The target is the S1 motif domain of polyribonucleotide nucleotidyltransferase from Koribacter versatilis. Its binding site spans several strands and their adjoining loops, where exposed aromatic rings lie among charged side chains.

Target sequence: GKTYLGTVTRLADFGAFVEILPGTDGLLHISEVAEHRIKDVKDELHEGDQVLVKVLAVDGNRIKLSRK

The binder is a nanobody of 126 residues, with this starting sequence: QVQLVESGGGLVQAGGSLRLSCAASGRISSIWLIGWYRQAPGKQRELVAAIVGEDDTEYGDFVKGRFTISRGNAKNTVYLQMNSLSVEDTAVYYCAAGHSLRALKYLDRADAIEYWGQGTQVTVSS

Structure prediction before any mutation:
């Protein structure tokens, strides 16, 4: 549940990759980007954006993030 | 550690349809993505379609709604339904899988993918 100010490093149809620490990315799934439904990640986020994200889970080498 | 076996390739007339199958075995519990890439002669291997996690999908731009990736009853099998085929779809189609962040982040790049099948030839005649 820790919160980070991260940087969006790449966009995909299913979400955004956010660097939360040097060399460490998590996945901000499209369902976690905003409280309302989003049709396209590119409408909400762009590479280089700084976003405040919370870590929901760490599953092996997978870090799940949320903006909610 | 992960074995991928493709089937369903063959010769088909332009405008026709074909369904490819991929069976995954081995240490598949750590697989974060599984999908299809293709390589035409003289071209680089390119993303066709992938399933990420449970049911998120990504398609190559050239697909334009003609192909659909889906998972079978057992989560170790994926299918690629190819409709409205044209001569430009002629290629070797590879099942591929990844378990790393790099594979997931750069799934449109074949060099990021860790596991590959042997490939199945799809030939579309005019």

Residues are numbered sequentially along each chain, not by an antibody scheme. Nothing here is measured at the bench: all structures and outcomes are computed predictions.

At the start, the binder's CDR1 meets target R62, and its CDR2 meets target D13, F14 and H29. CDR3 covers target F14 and F17 and makes polar contacts with target T9, R10 and D25. Each round compares a variant with the parent, meaning the best design so far, and mutations carry forward only when the variant outranks it.

What happens with L to M at position 101 and L to F at position 107, both in CDR3? The variant is predicted to bind better and becomes the parent. L101 lies against target F17 and D25, while the longer, flexible methionine also reaches G26, L27 and R62. F107 rests on target F14, as the leucine does. Binder E58 gains contact with target F14 but loses its hydrogen bond to the D13 backbone. Methionine's reach may help, though this round cannot divide the credit.

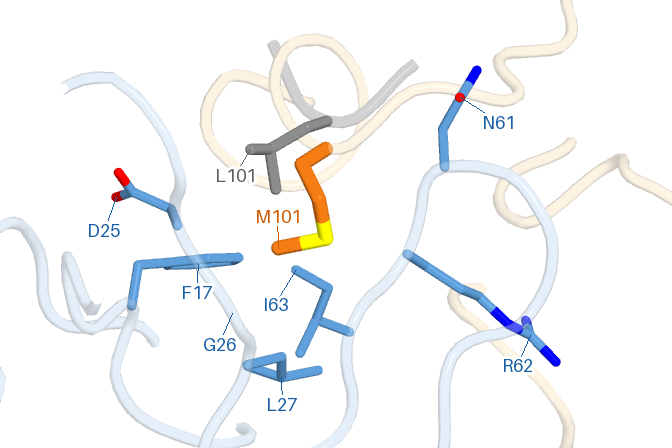
L to M at position 101 near target F17, D25, G26, L27 and R62, with the old side chain gray, the new one orange and target residues blue. In every panel, a dashed line is a polar contact in that particular model; a bond that most other predictions lack is treated as absent in the text.

How does the design respond to W to S at position 32 in CDR1 and D to Q at position 108 in CDR3? It is predicted to bind far worse. In the parent, W32 lies against target R62 and K64, and D108 forms a salt bridge with target R10. Serine lacks the broad ring and glutamine the charge. Either loss could matter, and the variant cannot be placed reliably on the target.

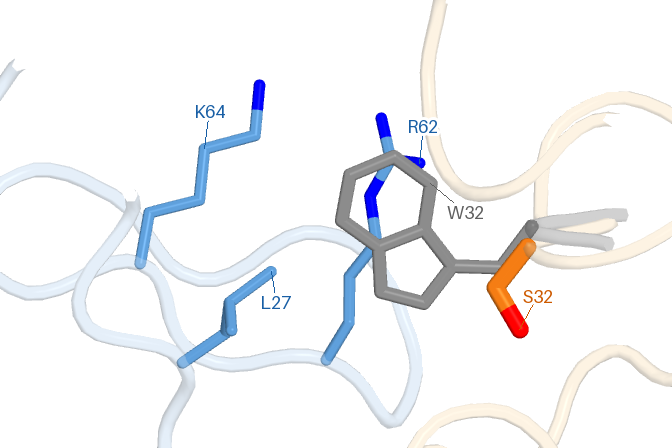
W to S at position 32, laid onto the parent's pose beside target L27, R62 and K64.

What does D to Y at position 56, in CDR2, do? This mutation is predicted to weaken binding. The aspartate touches target F14 and hydrogen bonds to H29, whereas tyrosine touches both without that bond. Binder H99 gains a backbone hydrogen bond to target R62, which apparently does not make up for losing a small, well-placed polar group.

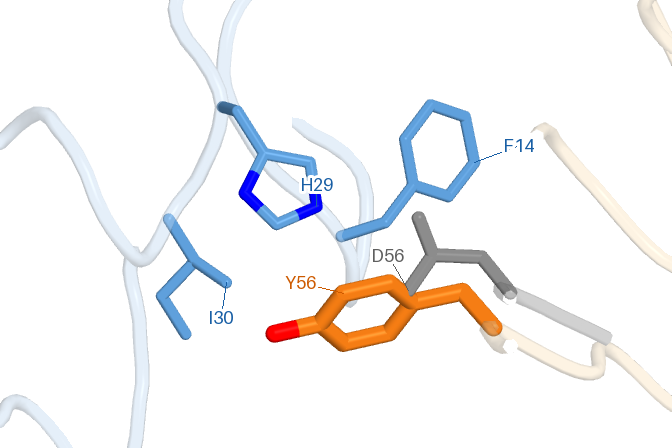
D to Y at position 56, with target F14, H29 and I30.

What follows from Y to F at position 106 and F to R at position 107? This CDR3 variant is far inferior by the score, and its placement is uncertain. The parent sets Y106 against target R10 and F107 against target F14. One mutation removes a hydroxyl, while the other replaces a nonpolar ring with a positive charge. The latter seems more disruptive, but neither is tested alone.

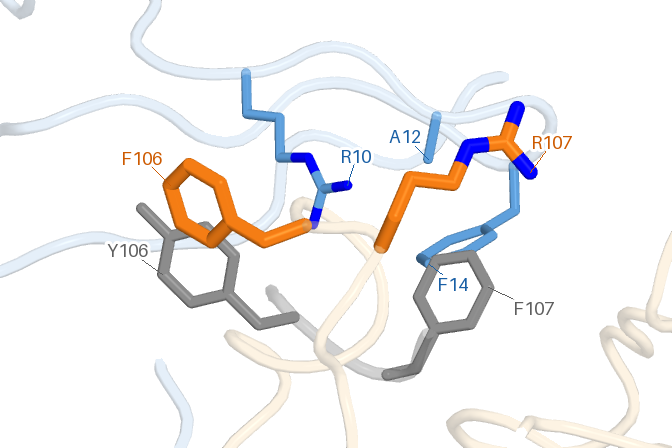
Y to F at position 106 and F to R at position 107, laid onto the parent's pose near target R10, A12 and F14.

How do V to T at position 52 in CDR2 and Y to Q at position 106 in CDR3 fare? Together they are predicted to weaken binding. Threonine keeps valine's contact with target F14 but brings a hydroxyl to a nonpolar surface. Glutamine only grazes target R10, where tyrosine offers a whole ring. Either change could be costly, even though binder E58 recovers its hydrogen bond to the target D13 backbone.

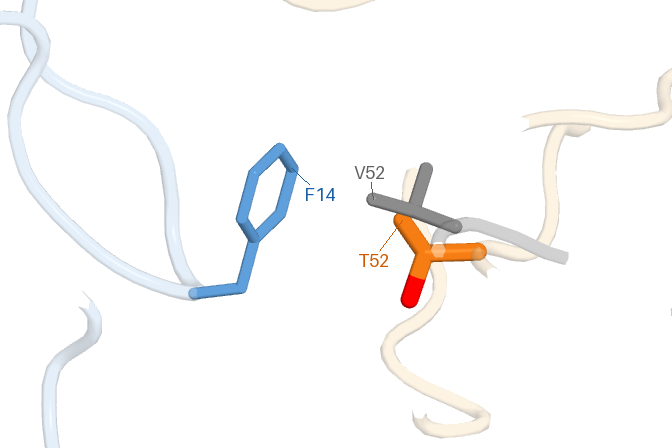
V to T at position 52, beside target F14.

What about L to I at position 104 with Y to W at position 106, both in CDR3? The pair is superior by the score, and both mutations carry forward. L104 contacts target F14 and F17, whereas isoleucine contacts F17 and R62. Tryptophan stays against target R10, and its larger ring may suit arginine's flat charged group. The hydrogen bond from binder E58 to the target D13 backbone also returns. Their separate contributions are not resolved here.

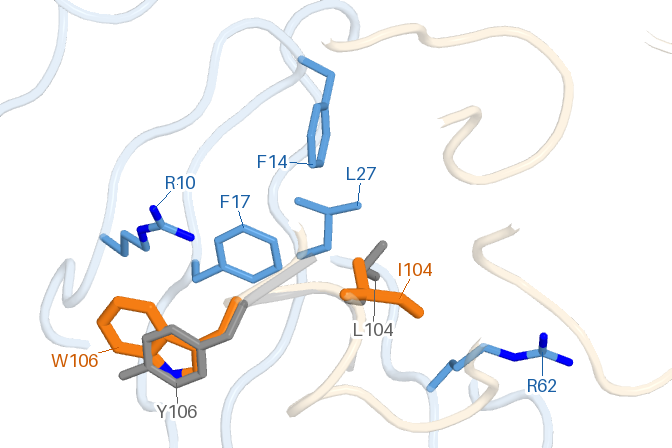
L to I at position 104 and Y to W at position 106, with target R10, F14, F17 and R62.

What is the effect of K to M at position 105 and F to W at position 107 in CDR3? Predicted binding is much weaker, and no dependable pose emerges. K105 forms a salt bridge with target D25, a hydrogen bond to T9 and a backbone hydrogen bond to R10, while lying along R10 and F17. Methionine cannot supply the charged tip. Tryptophan might also crowd the spot where F107 meets target A12 and F14.

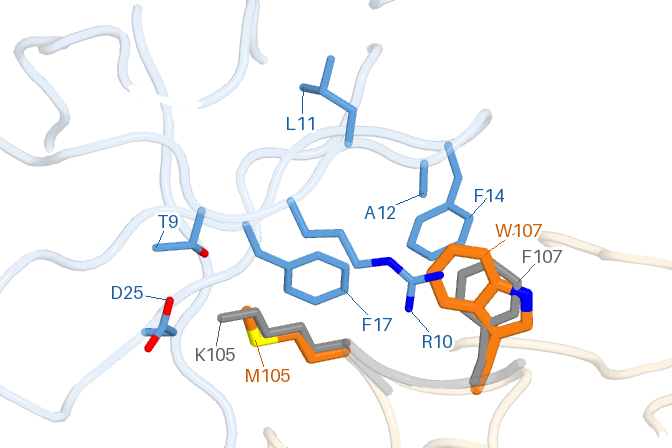
K to M at position 105 and F to W at position 107, among target T9, R10, A12, F14, F17 and D25.

How does W to Q at position 32 fare on its own? The variant is predicted to bind far worse. Tryptophan lies against target R62 in the parent, and with glutamine the model finds no convincing arrangement of the complex. Since nothing else is mutated, the broad aromatic face against that arginine appears important.

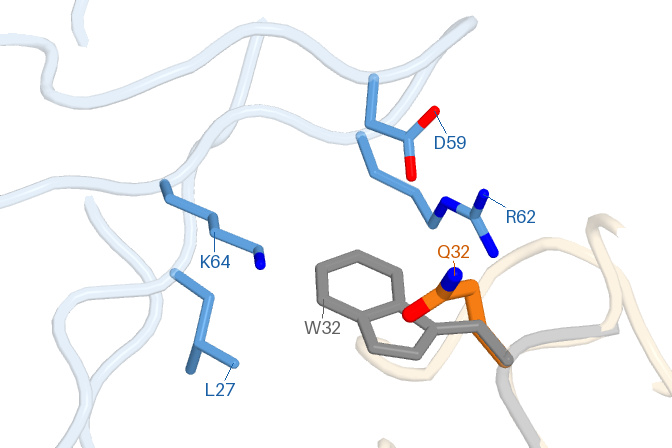
W to Q at position 32, laid onto the parent's pose near target L27, D59, R62 and K64.

What comes of W to Y at position 32 with D to E at position 56? The result is far inferior by the score. Tyrosine offers target R62 a smaller ring, and glutamate lengthens the side chain that touches target F14 and bonds to H29. Both mutations are chemically conservative, yet the variant's pose is too uncertain to show which contacts suffer.

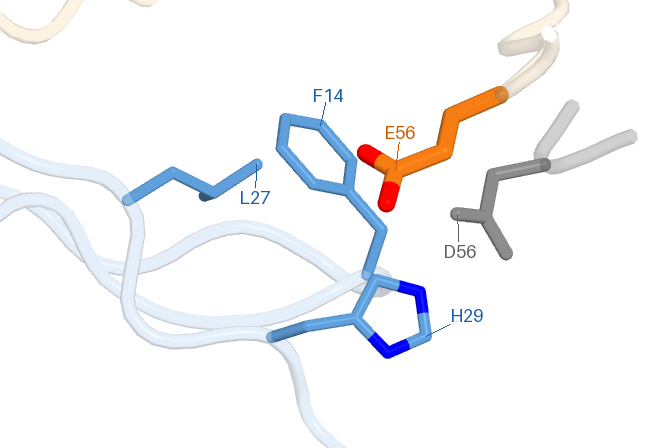
D to E at position 56, with target F14, L27 and H29.

What happens with S to K at position 30 in CDR1 and V to Y at position 52 in CDR2? They are predicted to weaken binding greatly, leaving no trustworthy pose. In the parent, S30 makes a backbone hydrogen bond to target R62, and V52 touches target F14. Lysine may be repelled by the arginine, or tyrosine may be too large for valine's place.

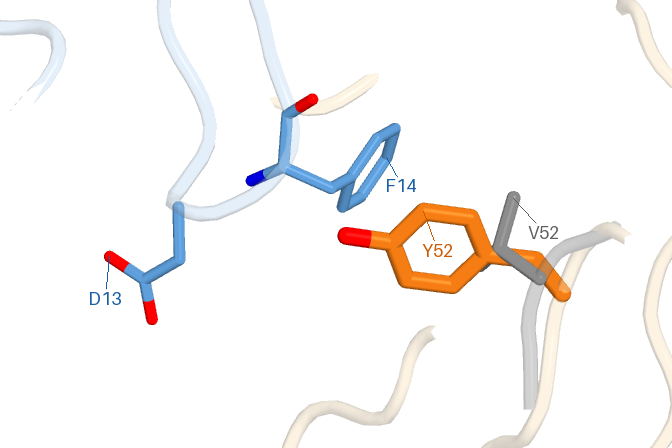
V to Y at position 52, laid onto the parent's pose beside target D13 and F14.

What does H to V at position 99, in CDR3, do? It is predicted to strengthen binding and joins the parent. Histidine and valine both make only glancing contact with target N61 and R62, so the contacts do not explain the gain.

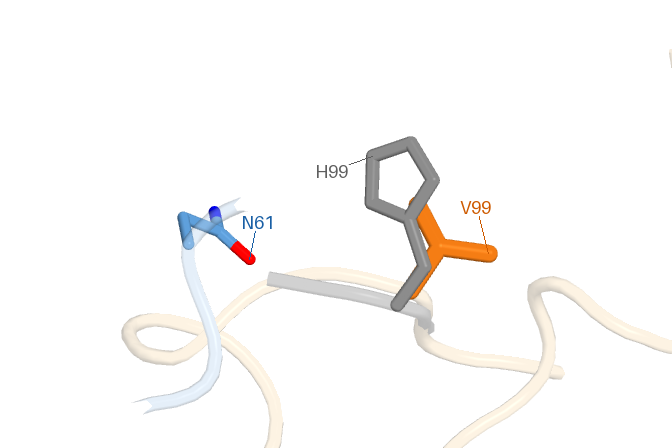
H to V at position 99, near target N61.

How does I to L at position 104 compare with the parent? Restoring leucine gives a design that is predicted to bind worse. Both isomers touch target F17, which points to shape as the difference. Isoleucine branches closer to the backbone, and that may fit the surface or steady the loop.

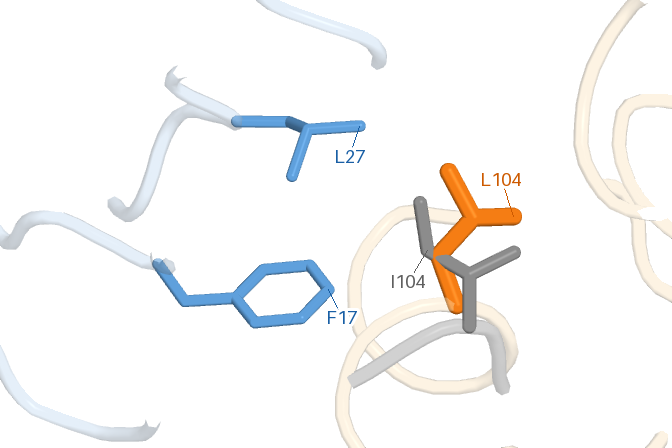
I to L at position 104, with target F17 and L27.

What about M to L at position 101? This variant is inferior by the score. Leucine keeps the contacts with target F17, D25 and G26 but does not reach R62. The comparison isolates a benefit of methionine, perhaps because an unbranched chain adapts more readily to this stretch of strands.

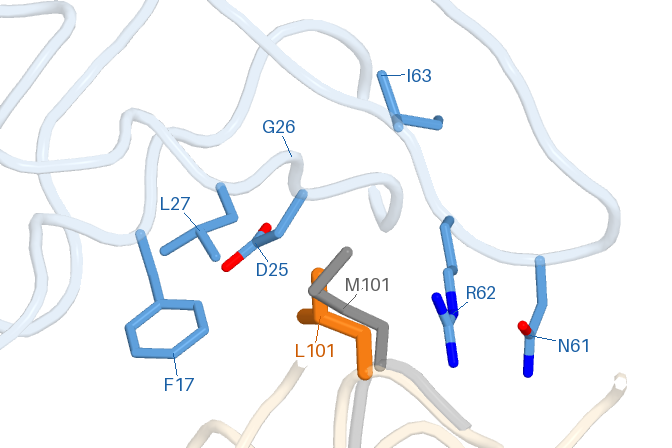
M to L at position 101, near target F17, D25, G26 and R62.

What follows from I to Y at position 104? The design is predicted to bind far worse. Isoleucine touches target F17, while tyrosine also meets F14, L27 and R62. However, the pose shifts, binder S30 loses its backbone hydrogen bond to target R62, and binder M101 leaves target G26. The bulky ring seems to gain its contacts by displacing the rest of the interface.

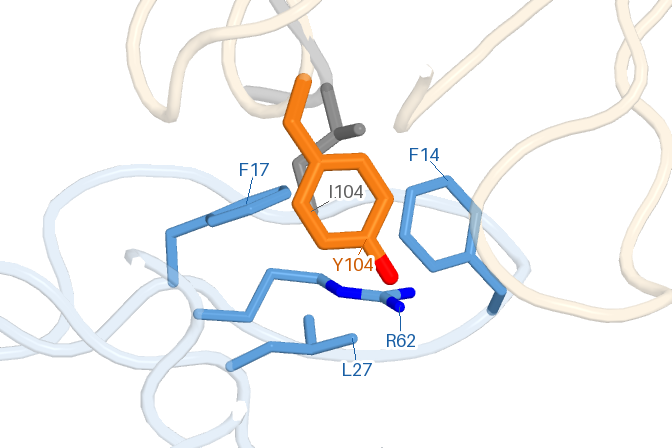
I to Y at position 104, among target F14, F17, L27 and R62.

How do E to A at position 58 in CDR2 and I to L at position 104 fare together? They are predicted to weaken binding. E58 touches target D13 and F14 and bonds to the D13 backbone, despite the nearby like charge. Alanine makes no consistent contact. Leucine still meets target F17, and binder S30 loses its bond to target R62. Because leucine is already unfavorable alone, alanine's share is unclear.

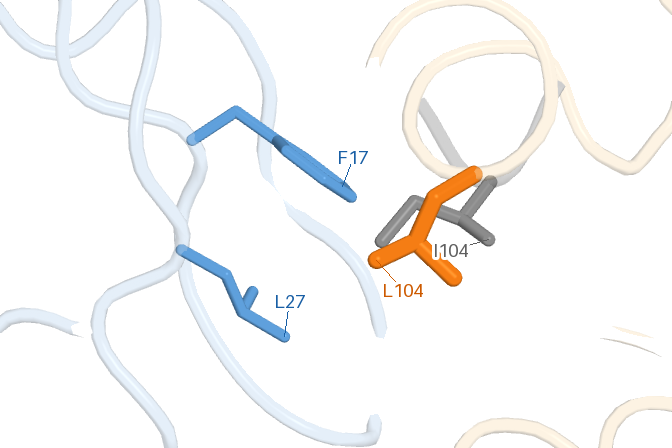
I to L at position 104, beside target F17 and L27.

What does D to E at position 56 do by itself? The variant is inferior by the score. Glutamate preserves both the contact with target F14 and the hydrogen bond to H29, so the contacts offer no clear cause. Its extra methylene may make the same bond harder to hold.

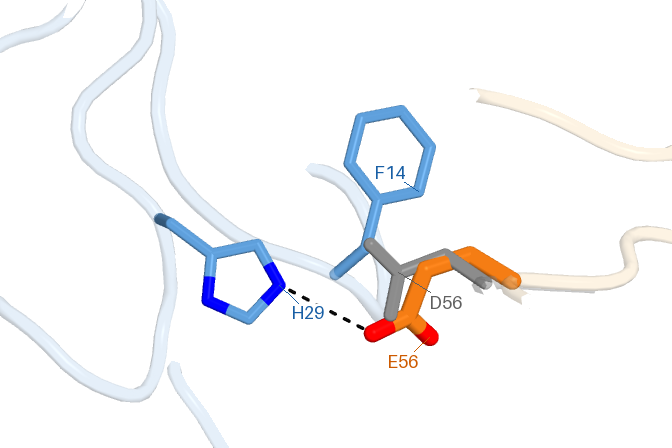
D to E at position 56, beside target F14 and H29.

What is the effect of I to V at position 104? This design is predicted to bind better and becomes the parent. Valine keeps the contact with target F17 and adds F14, while binder M101 loses touch with target R62. Valine retains isoleucine's branching near the backbone with one carbon fewer. A preference for that compact shape would also fit the leucine and tyrosine results.

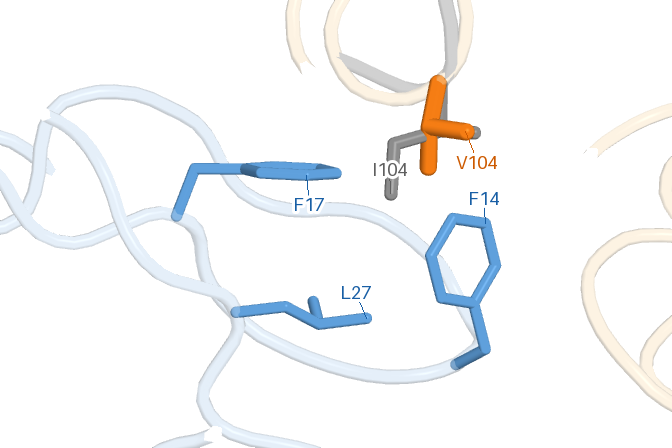
I to V at position 104, with target F14, F17 and L27.

How does the design respond to K to F at position 105? The mutation is predicted to weaken binding sharply, and the binder has no reliable placement. Phenylalanine could in principle lie against target R10 and F17, but it cannot reproduce lysine's salt bridge to D25 or a side-chain hydrogen bond. As with the methionine variant, loss of the charged tip is a plausible cause.

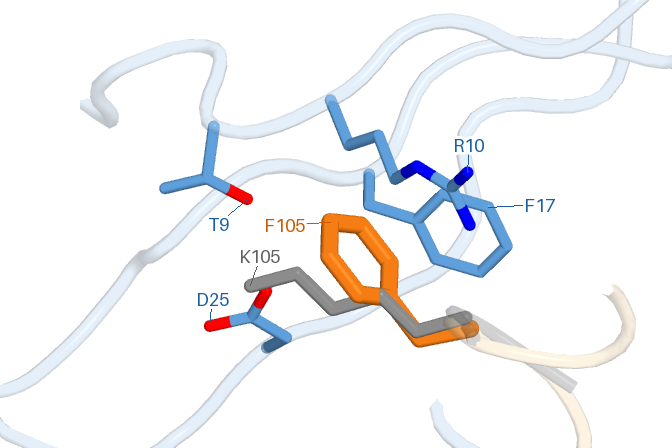
K to F at position 105, laid onto the parent's pose near target T9, R10, F17 and D25.

What comes of W to E at position 32? The variant is far inferior by the score. Glutamate replaces the ring's contact with target R62 with a salt bridge. Meanwhile, binder S30 loses its backbone hydrogen bond to that arginine, and binder V104 loses contact with target F14. An opposite charge appears to be a poor substitute for tryptophan's broad surface.

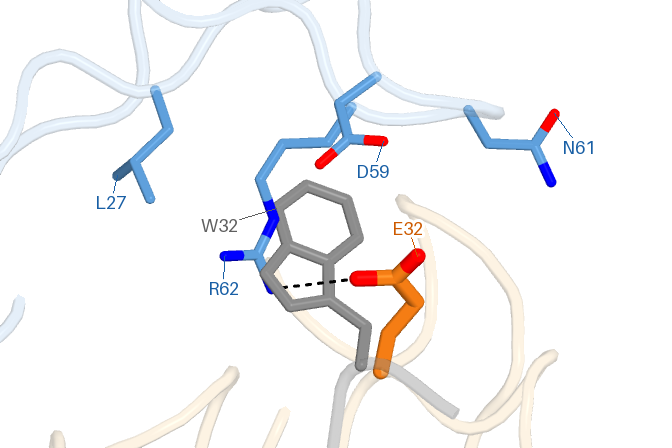
W to E at position 32, with target L27, D59, N61 and R62.

The best design overall carries H to V at position 99, L to M at position 101, L to V at position 104, Y to W at position 106 and L to F at position 107, all in CDR3. It is predicted to bind far better than the starting design, and its interface is modelled with confidence.

Final sequence: QVQLVESGGGLVQAGGSLRLSCAASGRISSIWLIGWYRQAPGKQRELVAAIVGEDDTEYGDFVKGRFTISRGNAKNTVYLQMNSLSVEDTAVYYCAAGVSMRAVKWFDRADAIEYWGQGTQVTVSS

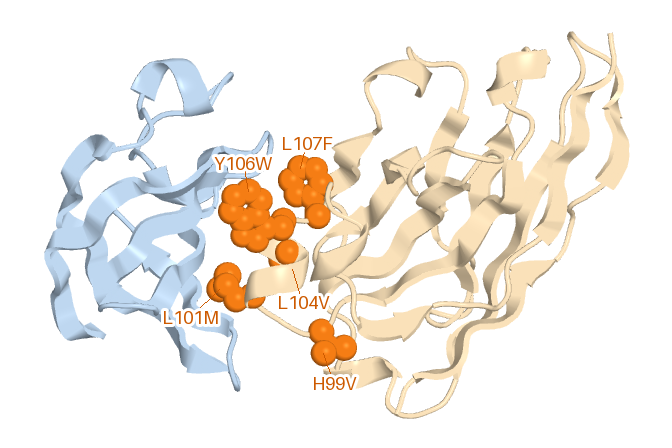
The whole final complex, with the target pale blue, the binder pale orange and the side chains that differ from the start as orange spheres.

Against this target, the predictions favor well-fitted nonpolar side chains over the F14 and F17 rings. On the binder, that means flexible methionine at 101 and a compact, branched residue at 104, with valine ahead of isoleucine and isoleucine ahead of leucine. Binder V52 and F107 also cover target F14, while binder W106 and D108 meet target R10 with a ring and a negative charge, although the evidence for these four comes only from paired mutations. Valine is preferred to histidine at binder position 99, for reasons the contacts leave open.

Around this patch, the predictions favor keeping binder W32 against target R62, binder K105 bonded to target T9 and D25, and the short binder D56 bonded to target H29. The best design also has backbone hydrogen bonds from S30 and I31 to target R62, and a bond from E58 to the target D13 backbone. The predictions argue against trading the tryptophan at 32 for a polar or charged residue, removing the charge at 105, lengthening the side chain at 56 or putting a bulky ring at 104, even when the replacement makes new contacts.